The target was a cell wall-binding protein from Gammaproteobacteria.

Target sequence: MKTYAFATLIASIFLLSGCTGEPSEQDIYTAMNKVVEQTNAIVKSIAGKDVPKDALRELKSVKKHDCVKVSDKSYKCNVTAIVDNEKRTAAVTLVKTDDGWQVVDK

Starting nanobody (VHH), numbered sequentially along the chain: EVQLVESGGRLVRTGGSLRLSCAASGFTSSIYIVGWFRQAPGKEREVVAAILRSNGRTWHADSVKGRFTISRDNAKNTVYLQMNSLKPEDTAVYYCAALVLNPGTVFSKFYWGQGTQVTVSS

A model of the two together, with the target as the first chain:
Amino acid sequence: MKTYAFATLIASIFLLSGCTGEPSEQDIYTAMNKVVEQTNAIVKSIAGKDVPKDALRELKSVKKHDCVKVSDKSYKCNVTAIVDNEKRTAAVTLVKTDDGWQVVDK
Amino acid sequence: EVQLVESGGRLVRTGGSLRLSCAASGFTSSIYIVGWFRQAPGKEREVVAAILRSNGRTWHADSVKGRFTISRDNAKNTVYLQMNSLKPEDTAVYYCAALVLNPGTVFSKFYWGQGTQVTVSS
């Protein structure tokens, strides 16, 4: 009875992976937050140490609405985001790369 | 796009004062931060001071604190660096730089001026 339970747990691991053509809401957040973090790194290099907290950008949340395929590796998604305590809805273009999804300025 | 033009750099004697100007043109309403940098011969470029557009908060490097003051005139789209009690070690090319946000996105772009020479003689 005990050895059969171990085999059942191993089989469950294979059900955790999902693949979709379009980016998930978390993929969009991660890609957008990379750009925010790059901006913050530039701000820190300009202002040096003791950067005021309100000099840094913050991506608080992302809500994915819909995506349209643009090309084999690219989607344009309508997104509501809270950036610097400001809520905005806009389209973002995401490109899938070997390093994950990237937001492009288009 | 944003263009930055520095002015006001010249030869001054030790203990003197000088005011630098950074005039911004183009899509200036999206400027997020303006900073002053300097580069002395044979040295790396270093940040001197910065000002945040949203609330006017300023930051100054320890080496210039109490002597230099960054300020802004919104009506003229101009940022200033008032430099007092100048020392020979303040001799450098001074650069203005602006971090500009693209409205409605997370994107930003960094713009540099061409620089203005400040020389402090003994």

Every structure and effect reported here was computed rather than measured, with effects judged from the predicted interface.

Y32H, in the binder's CDR1, ranked better than the starting design. Tyr32 had hydrogen-bonded to the backbone of target Ala55 and rested against target Ala55 and Arg57. His32 kept the Ala55 interactions and gave up Arg57, suggesting that a smaller polar ring was enough here. This candidate became the working design.

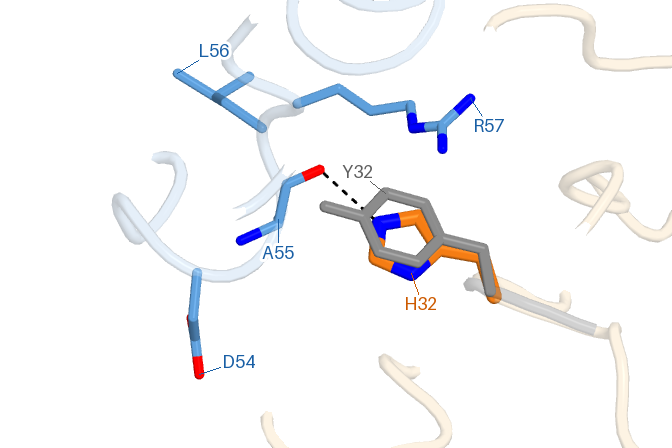
Y32H beside target Ala55 and Arg57, with the old side chain gray, the new one orange and target residues blue. The close-ups each come from a single predicted structure, whose polar contacts are dashed; the discussion ignores those that don't recur across predictions.

S54E in CDR2 was computed to be unfavorable and was dropped. Ser54 had only grazed target Asp54, and Glu54 found no lasting partner. Bringing a negative charge near that aspartate may have been the cost.

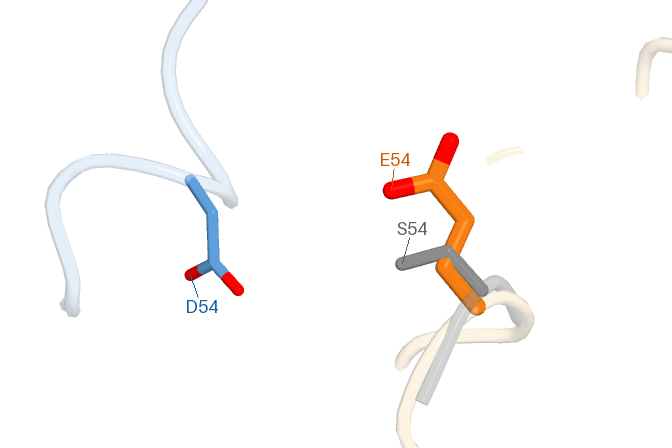
S54E with target Asp54.

With L101K in CDR3, predicted binding was about the same. Leu101 had lain against target Arg57. Lys101 kept that contact, formed a salt bridge with target Asp84 and hydrogen-bonded to the backbone of target Asp54 and Leu56, but it also put a positive charge near the arginine. The pose shifted, bringing new bonds from CDR3 to target Arg57 while breaking the bond from binder His32 to target Ala55. Gains and losses apparently cancelled, and Leu101 stayed.

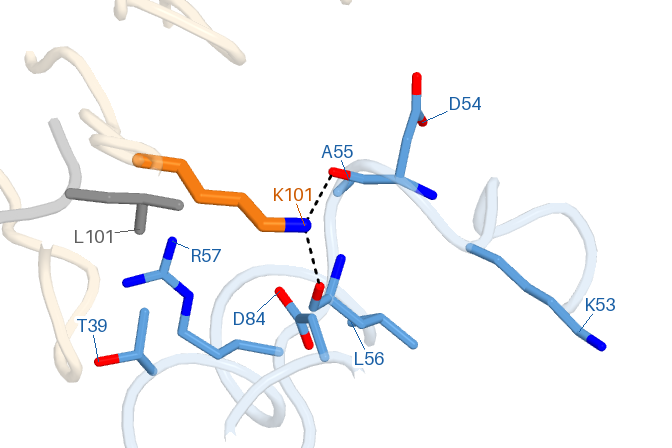
L101K among target Asp54, Leu56, Arg57 and Asp84.

F110L in CDR3 strengthened predicted binding. Phe110 had packed against target Ile42 and Ile46, whereas Leu110 only brushed Ile46. Elsewhere, binder Ala50 gained contact with target Ile46, and binder Ile33 left target Val43. The smaller side chain may have let this target helix settle differently against the nanobody. The edit joined Y32H in the working design.

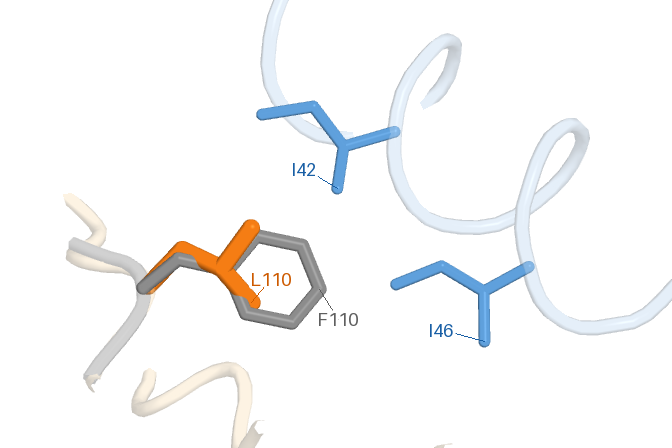
F110L beside target Ile42 and Ile46.

The CDR1 candidate I33L ranked worse and was set aside. Both isoleucine and leucine touched target Ile46, so the contacts did not explain the difference.

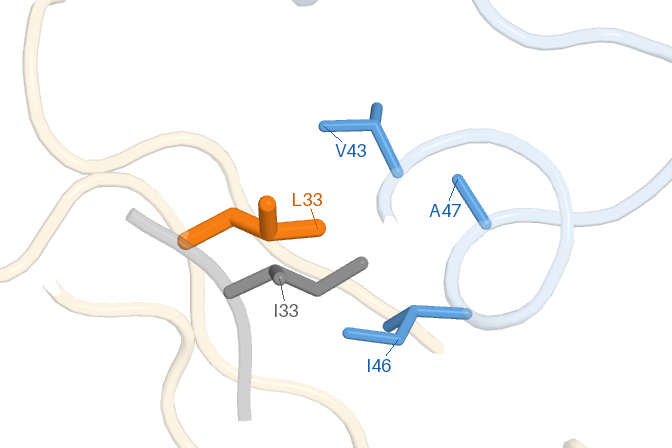
I33L with target Val43, Ile46 and Ala47.

F107W in CDR3 was computed to be highly favorable. Like Phe107, Trp107 lay against target Val35, Val103, Val104 and Asp105, and its backbone hydrogen-bonded to target Arg57. The larger indole ring probably filled this valine-rich site more completely. Binder Gly104 also gained a backbone hydrogen bond to target Glu86, and binder Ala50 reached target Ala47. The edit was carried forward.

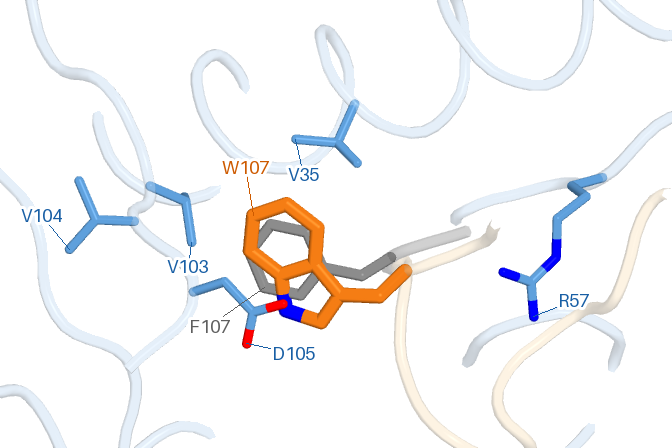
F107W among target Val35, Arg57, Val103, Val104 and Asp105.

Predicted binding was much weaker with T105E in CDR3. The backbone of Thr105 had hydrogen-bonded to target Arg57, while that of Glu105 bonded to target Arg88 in a shifted pose. Binder Trp107 picked up contacts, but the bond from binder Gly104 to target Glu86 disappeared, as did packing of binder Leu99 on target Ile42 and binder Val106 on target Val35. The long, charged side chain seemed to displace the loop, and Thr105 was kept.

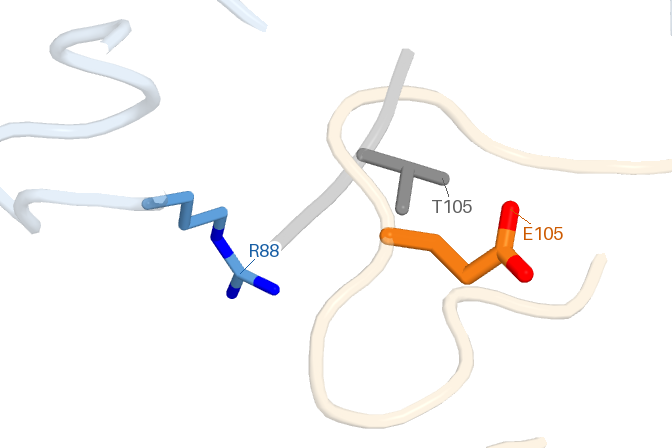
T105E with target Arg88.

H32A in CDR1 ranked far worse than the working design and was discarded. Ala32 made no persistent contact with the target, presumably because a methyl group could replace neither the histidine's packing on target Ala55 nor its hydrogen bond to that residue's backbone.

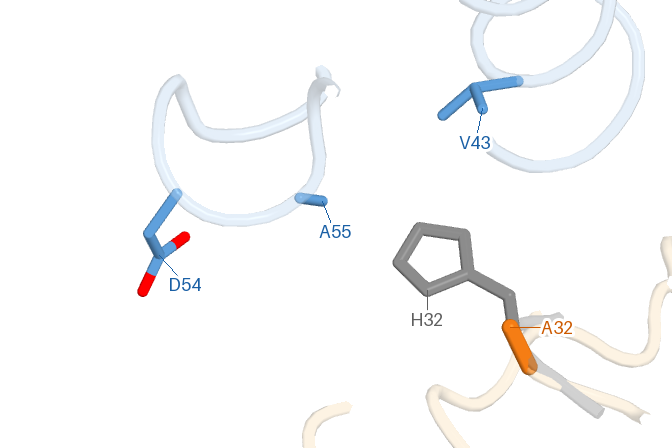
H32A near target Val43, Asp54 and Ala55.

R57V, in the binder's CDR2, was computed to be roughly neutral. Binder Arg57 had leaned on target Pro52, and Val57 had no stable contact, so that packing appeared to contribute little. The working design retained the arginine.

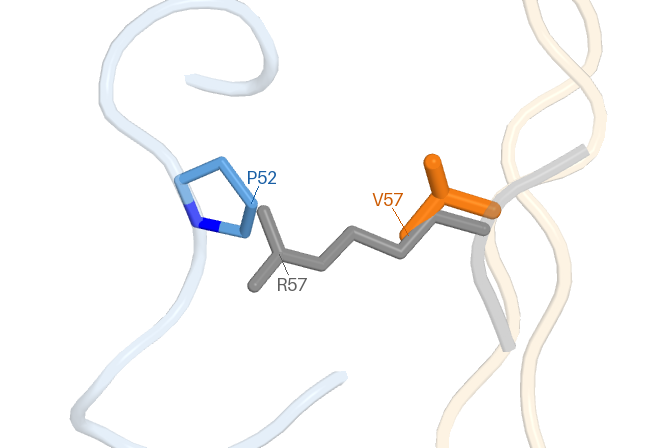
The binder edit R57V with target Pro52.

T105P in CDR3 was computed to be strongly unfavorable and was not adopted. Pro105 packed against target Met32, Ala90 and Val92, but the backbone bonds from binder positions 105 and 107 to target Arg57 were lost. Binder Gly104 also let go of target Glu86, and binder Trp107 of target Val35. The new nonpolar contacts, even with an added bond from binder Asn55 to target Asp54, apparently could not compensate.

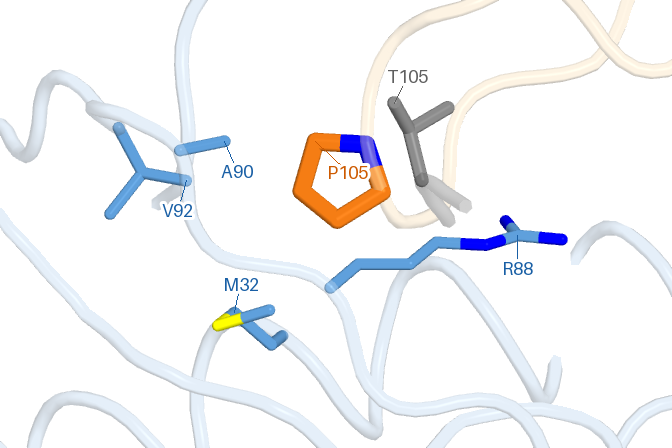
T105P among target Met32, Arg88, Ala90 and Val92.

H32F in CDR1 made predicted binding much weaker, so His32 remained. Phe32 still touched target Ala55, but its ring had no polar group to bond with the backbone there. Binder Trp107 lost its backbone bond to target Arg57, although binder Arg57 gained a salt bridge with target Asp54. Since both tyrosine and histidine had made the Ala55 bond, the result suggested that a ring alone was insufficient.

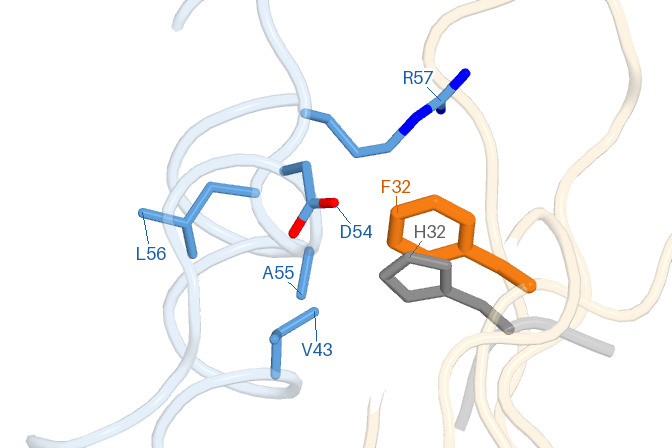
H32F beside target Asp54, Ala55 and Arg57.

The candidate carrying W59K in CDR2 ranked far worse and was dropped. Trp59 had covered target Ala47. The lysine variant could not be placed reliably on the target, leaving its contacts unknown. A flexible, charged side chain was plausibly a poor substitute for a broad ring over this nonpolar patch.

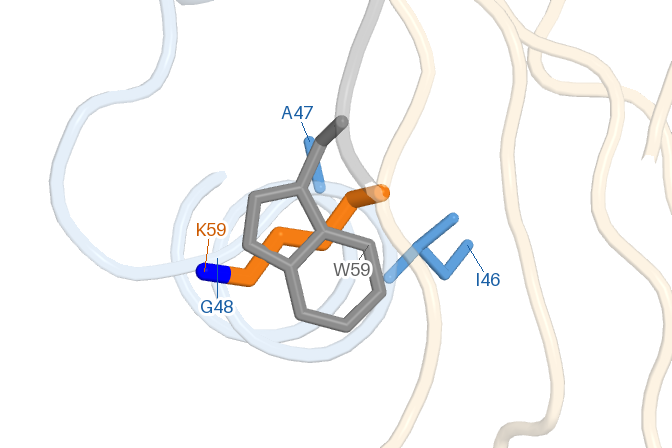
W59K near target Ile46, Ala47 and Gly48.

For H32I in CDR1, the computed effect was very unfavorable, and the edit was not kept. No dependable binding arrangement emerged. Isoleucine's branched, nonpolar side chain could not reproduce the histidine's hydrogen bond to target Ala55, which may have contributed.

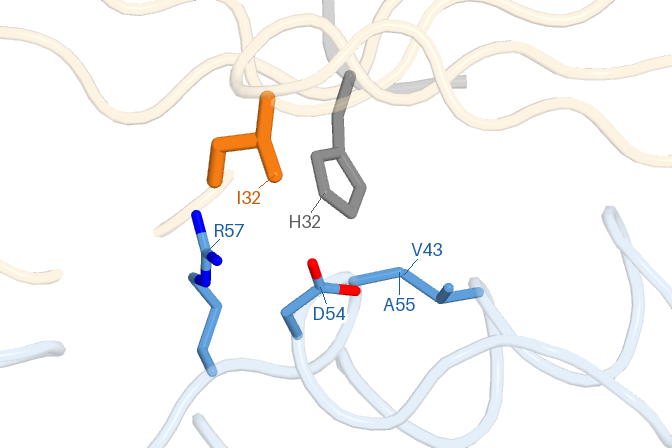
H32I with target Val43, Asp54, Ala55 and Arg57.

T105V in CDR3 ranked far worse, leaving the working design unchanged. Valine, nearly threonine's shape but without the hydroxyl, settled against target Met32 and Ala90, and binder Asn55 gained a bond to target Asp54. As with glutamate and proline, the backbone bonds from this position to target Arg57 and from binder Gly104 to target Glu86 were lost. Threonine's small polar side chain may have supported the loop shape that allowed them.

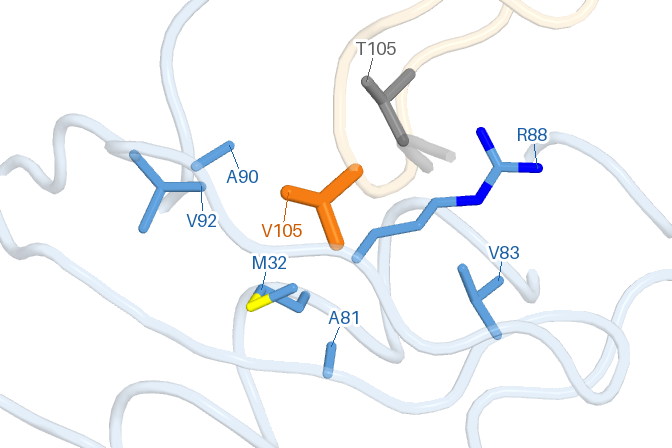
T105V among target Met32, Arg88, Ala90 and Val92.

Predicted binding became far weaker with H32D in CDR1, and the candidate was set aside. Its pose was too uncertain to assign contacts. Charged aspartate lacked both a ring and a side-chain hydrogen-bond donor, so it probably could not engage target Ala55 as histidine had, and nearby target Asp54 may have repelled it.

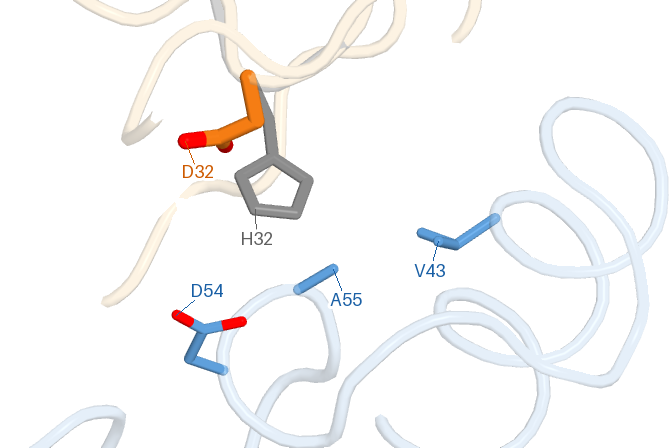
H32D laid onto the earlier design's pose, with target Val43, Asp54 and Ala55.

S108H in CDR3 was computed to be unfavorable. His108 preserved the serine's hydrogen bond and packing with target Thr39 and additionally reached target Ile42, yet the bond from binder Gly104 to target Glu86 was lost. The extra bulk may have disturbed the loop. Ser108 was retained.

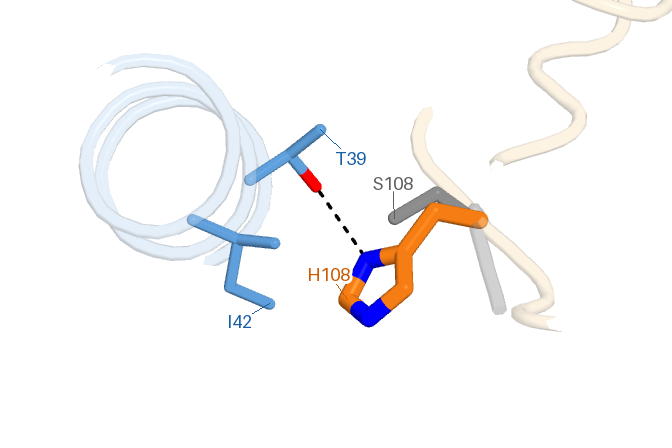
S108H beside target Thr39 and Ile42.

W107E in CDR3 ranked worse and was not carried forward. Glu107 held the backbone bond to target Arg57, and binder Asn102 gained one to the same residue. However, the tryptophan's packing against target Val35, Val103, Val104 and Asp105 vanished, along with the bond from binder Gly104 to target Glu86. A carboxylate was likely a poor match for this mostly nonpolar site.

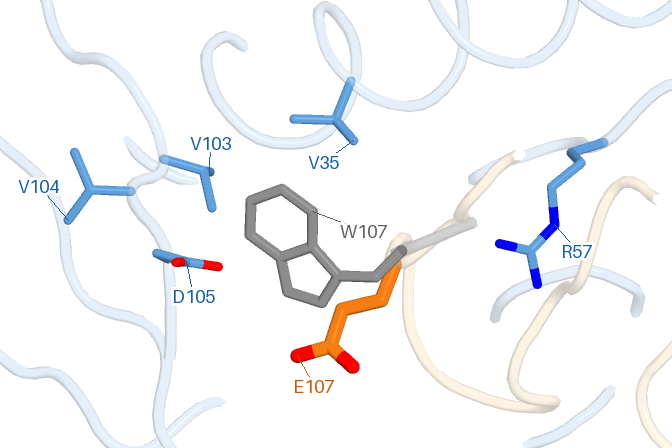
W107E with target Val35, Arg57, Val103, Val104 and Asp105.

The best design overall combined Y32H, F110L and F107W. It ranked far better than the start, and its interface was predicted with confidence.

Final sequence: EVQLVESGGRLVRTGGSLRLSCAASGFTSSIHIVGWFRQAPGKEREVVAAILRSNGRTWHADSVKGRFTISRDNAKNTVYLQMNSLKPEDTAVYYCAALVLNPGTVWSKLYWGQGTQVTVSS

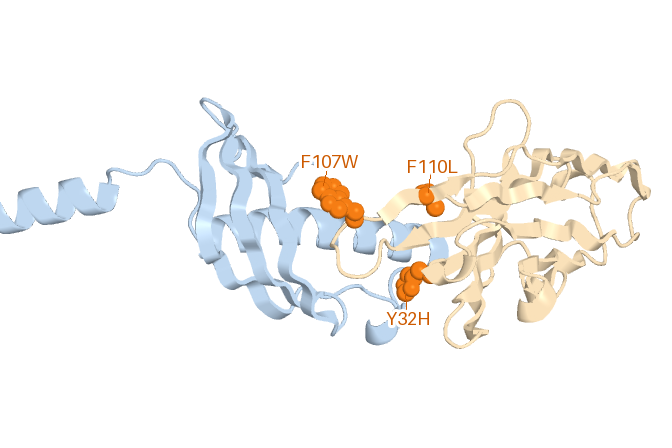
The final complex, with the target pale blue, the binder pale orange and side chains that differ from the start as orange spheres.

The predictions favored a binder whose CDR3 combined nonpolar packing with backbone hydrogen bonds. Tryptophan was preferred at binder position 107, against target Val35 and the Val103 to Asp105 stretch, while binder Val106 covered target Met32, Val35 and Val36. The binder backbone from Pro103 to Trp107 bonded to target Arg57, Glu86 and Arg88, a network best preserved with the small polar residues Thr105 and Ser108. In CDR1, position 32 favored a ring able to hydrogen-bond to the backbone of target Ala55, with histidine ahead of tyrosine. Along the target helix bearing Ile42, Ile46 and Ala47, the preferred binder residues were Ile33, Trp59 and Leu110.

The predictions argued against acidic side chains at binder positions 32, 54, 105 and 107, lysine at 59, purely nonpolar residues at 32 or 105, and the bulkier choices tried at 108 and 110. Added packing or salt bridges brought no predicted benefit when the hydrogen bonds to target Ala55, Arg57 or Glu86 were lost in exchange.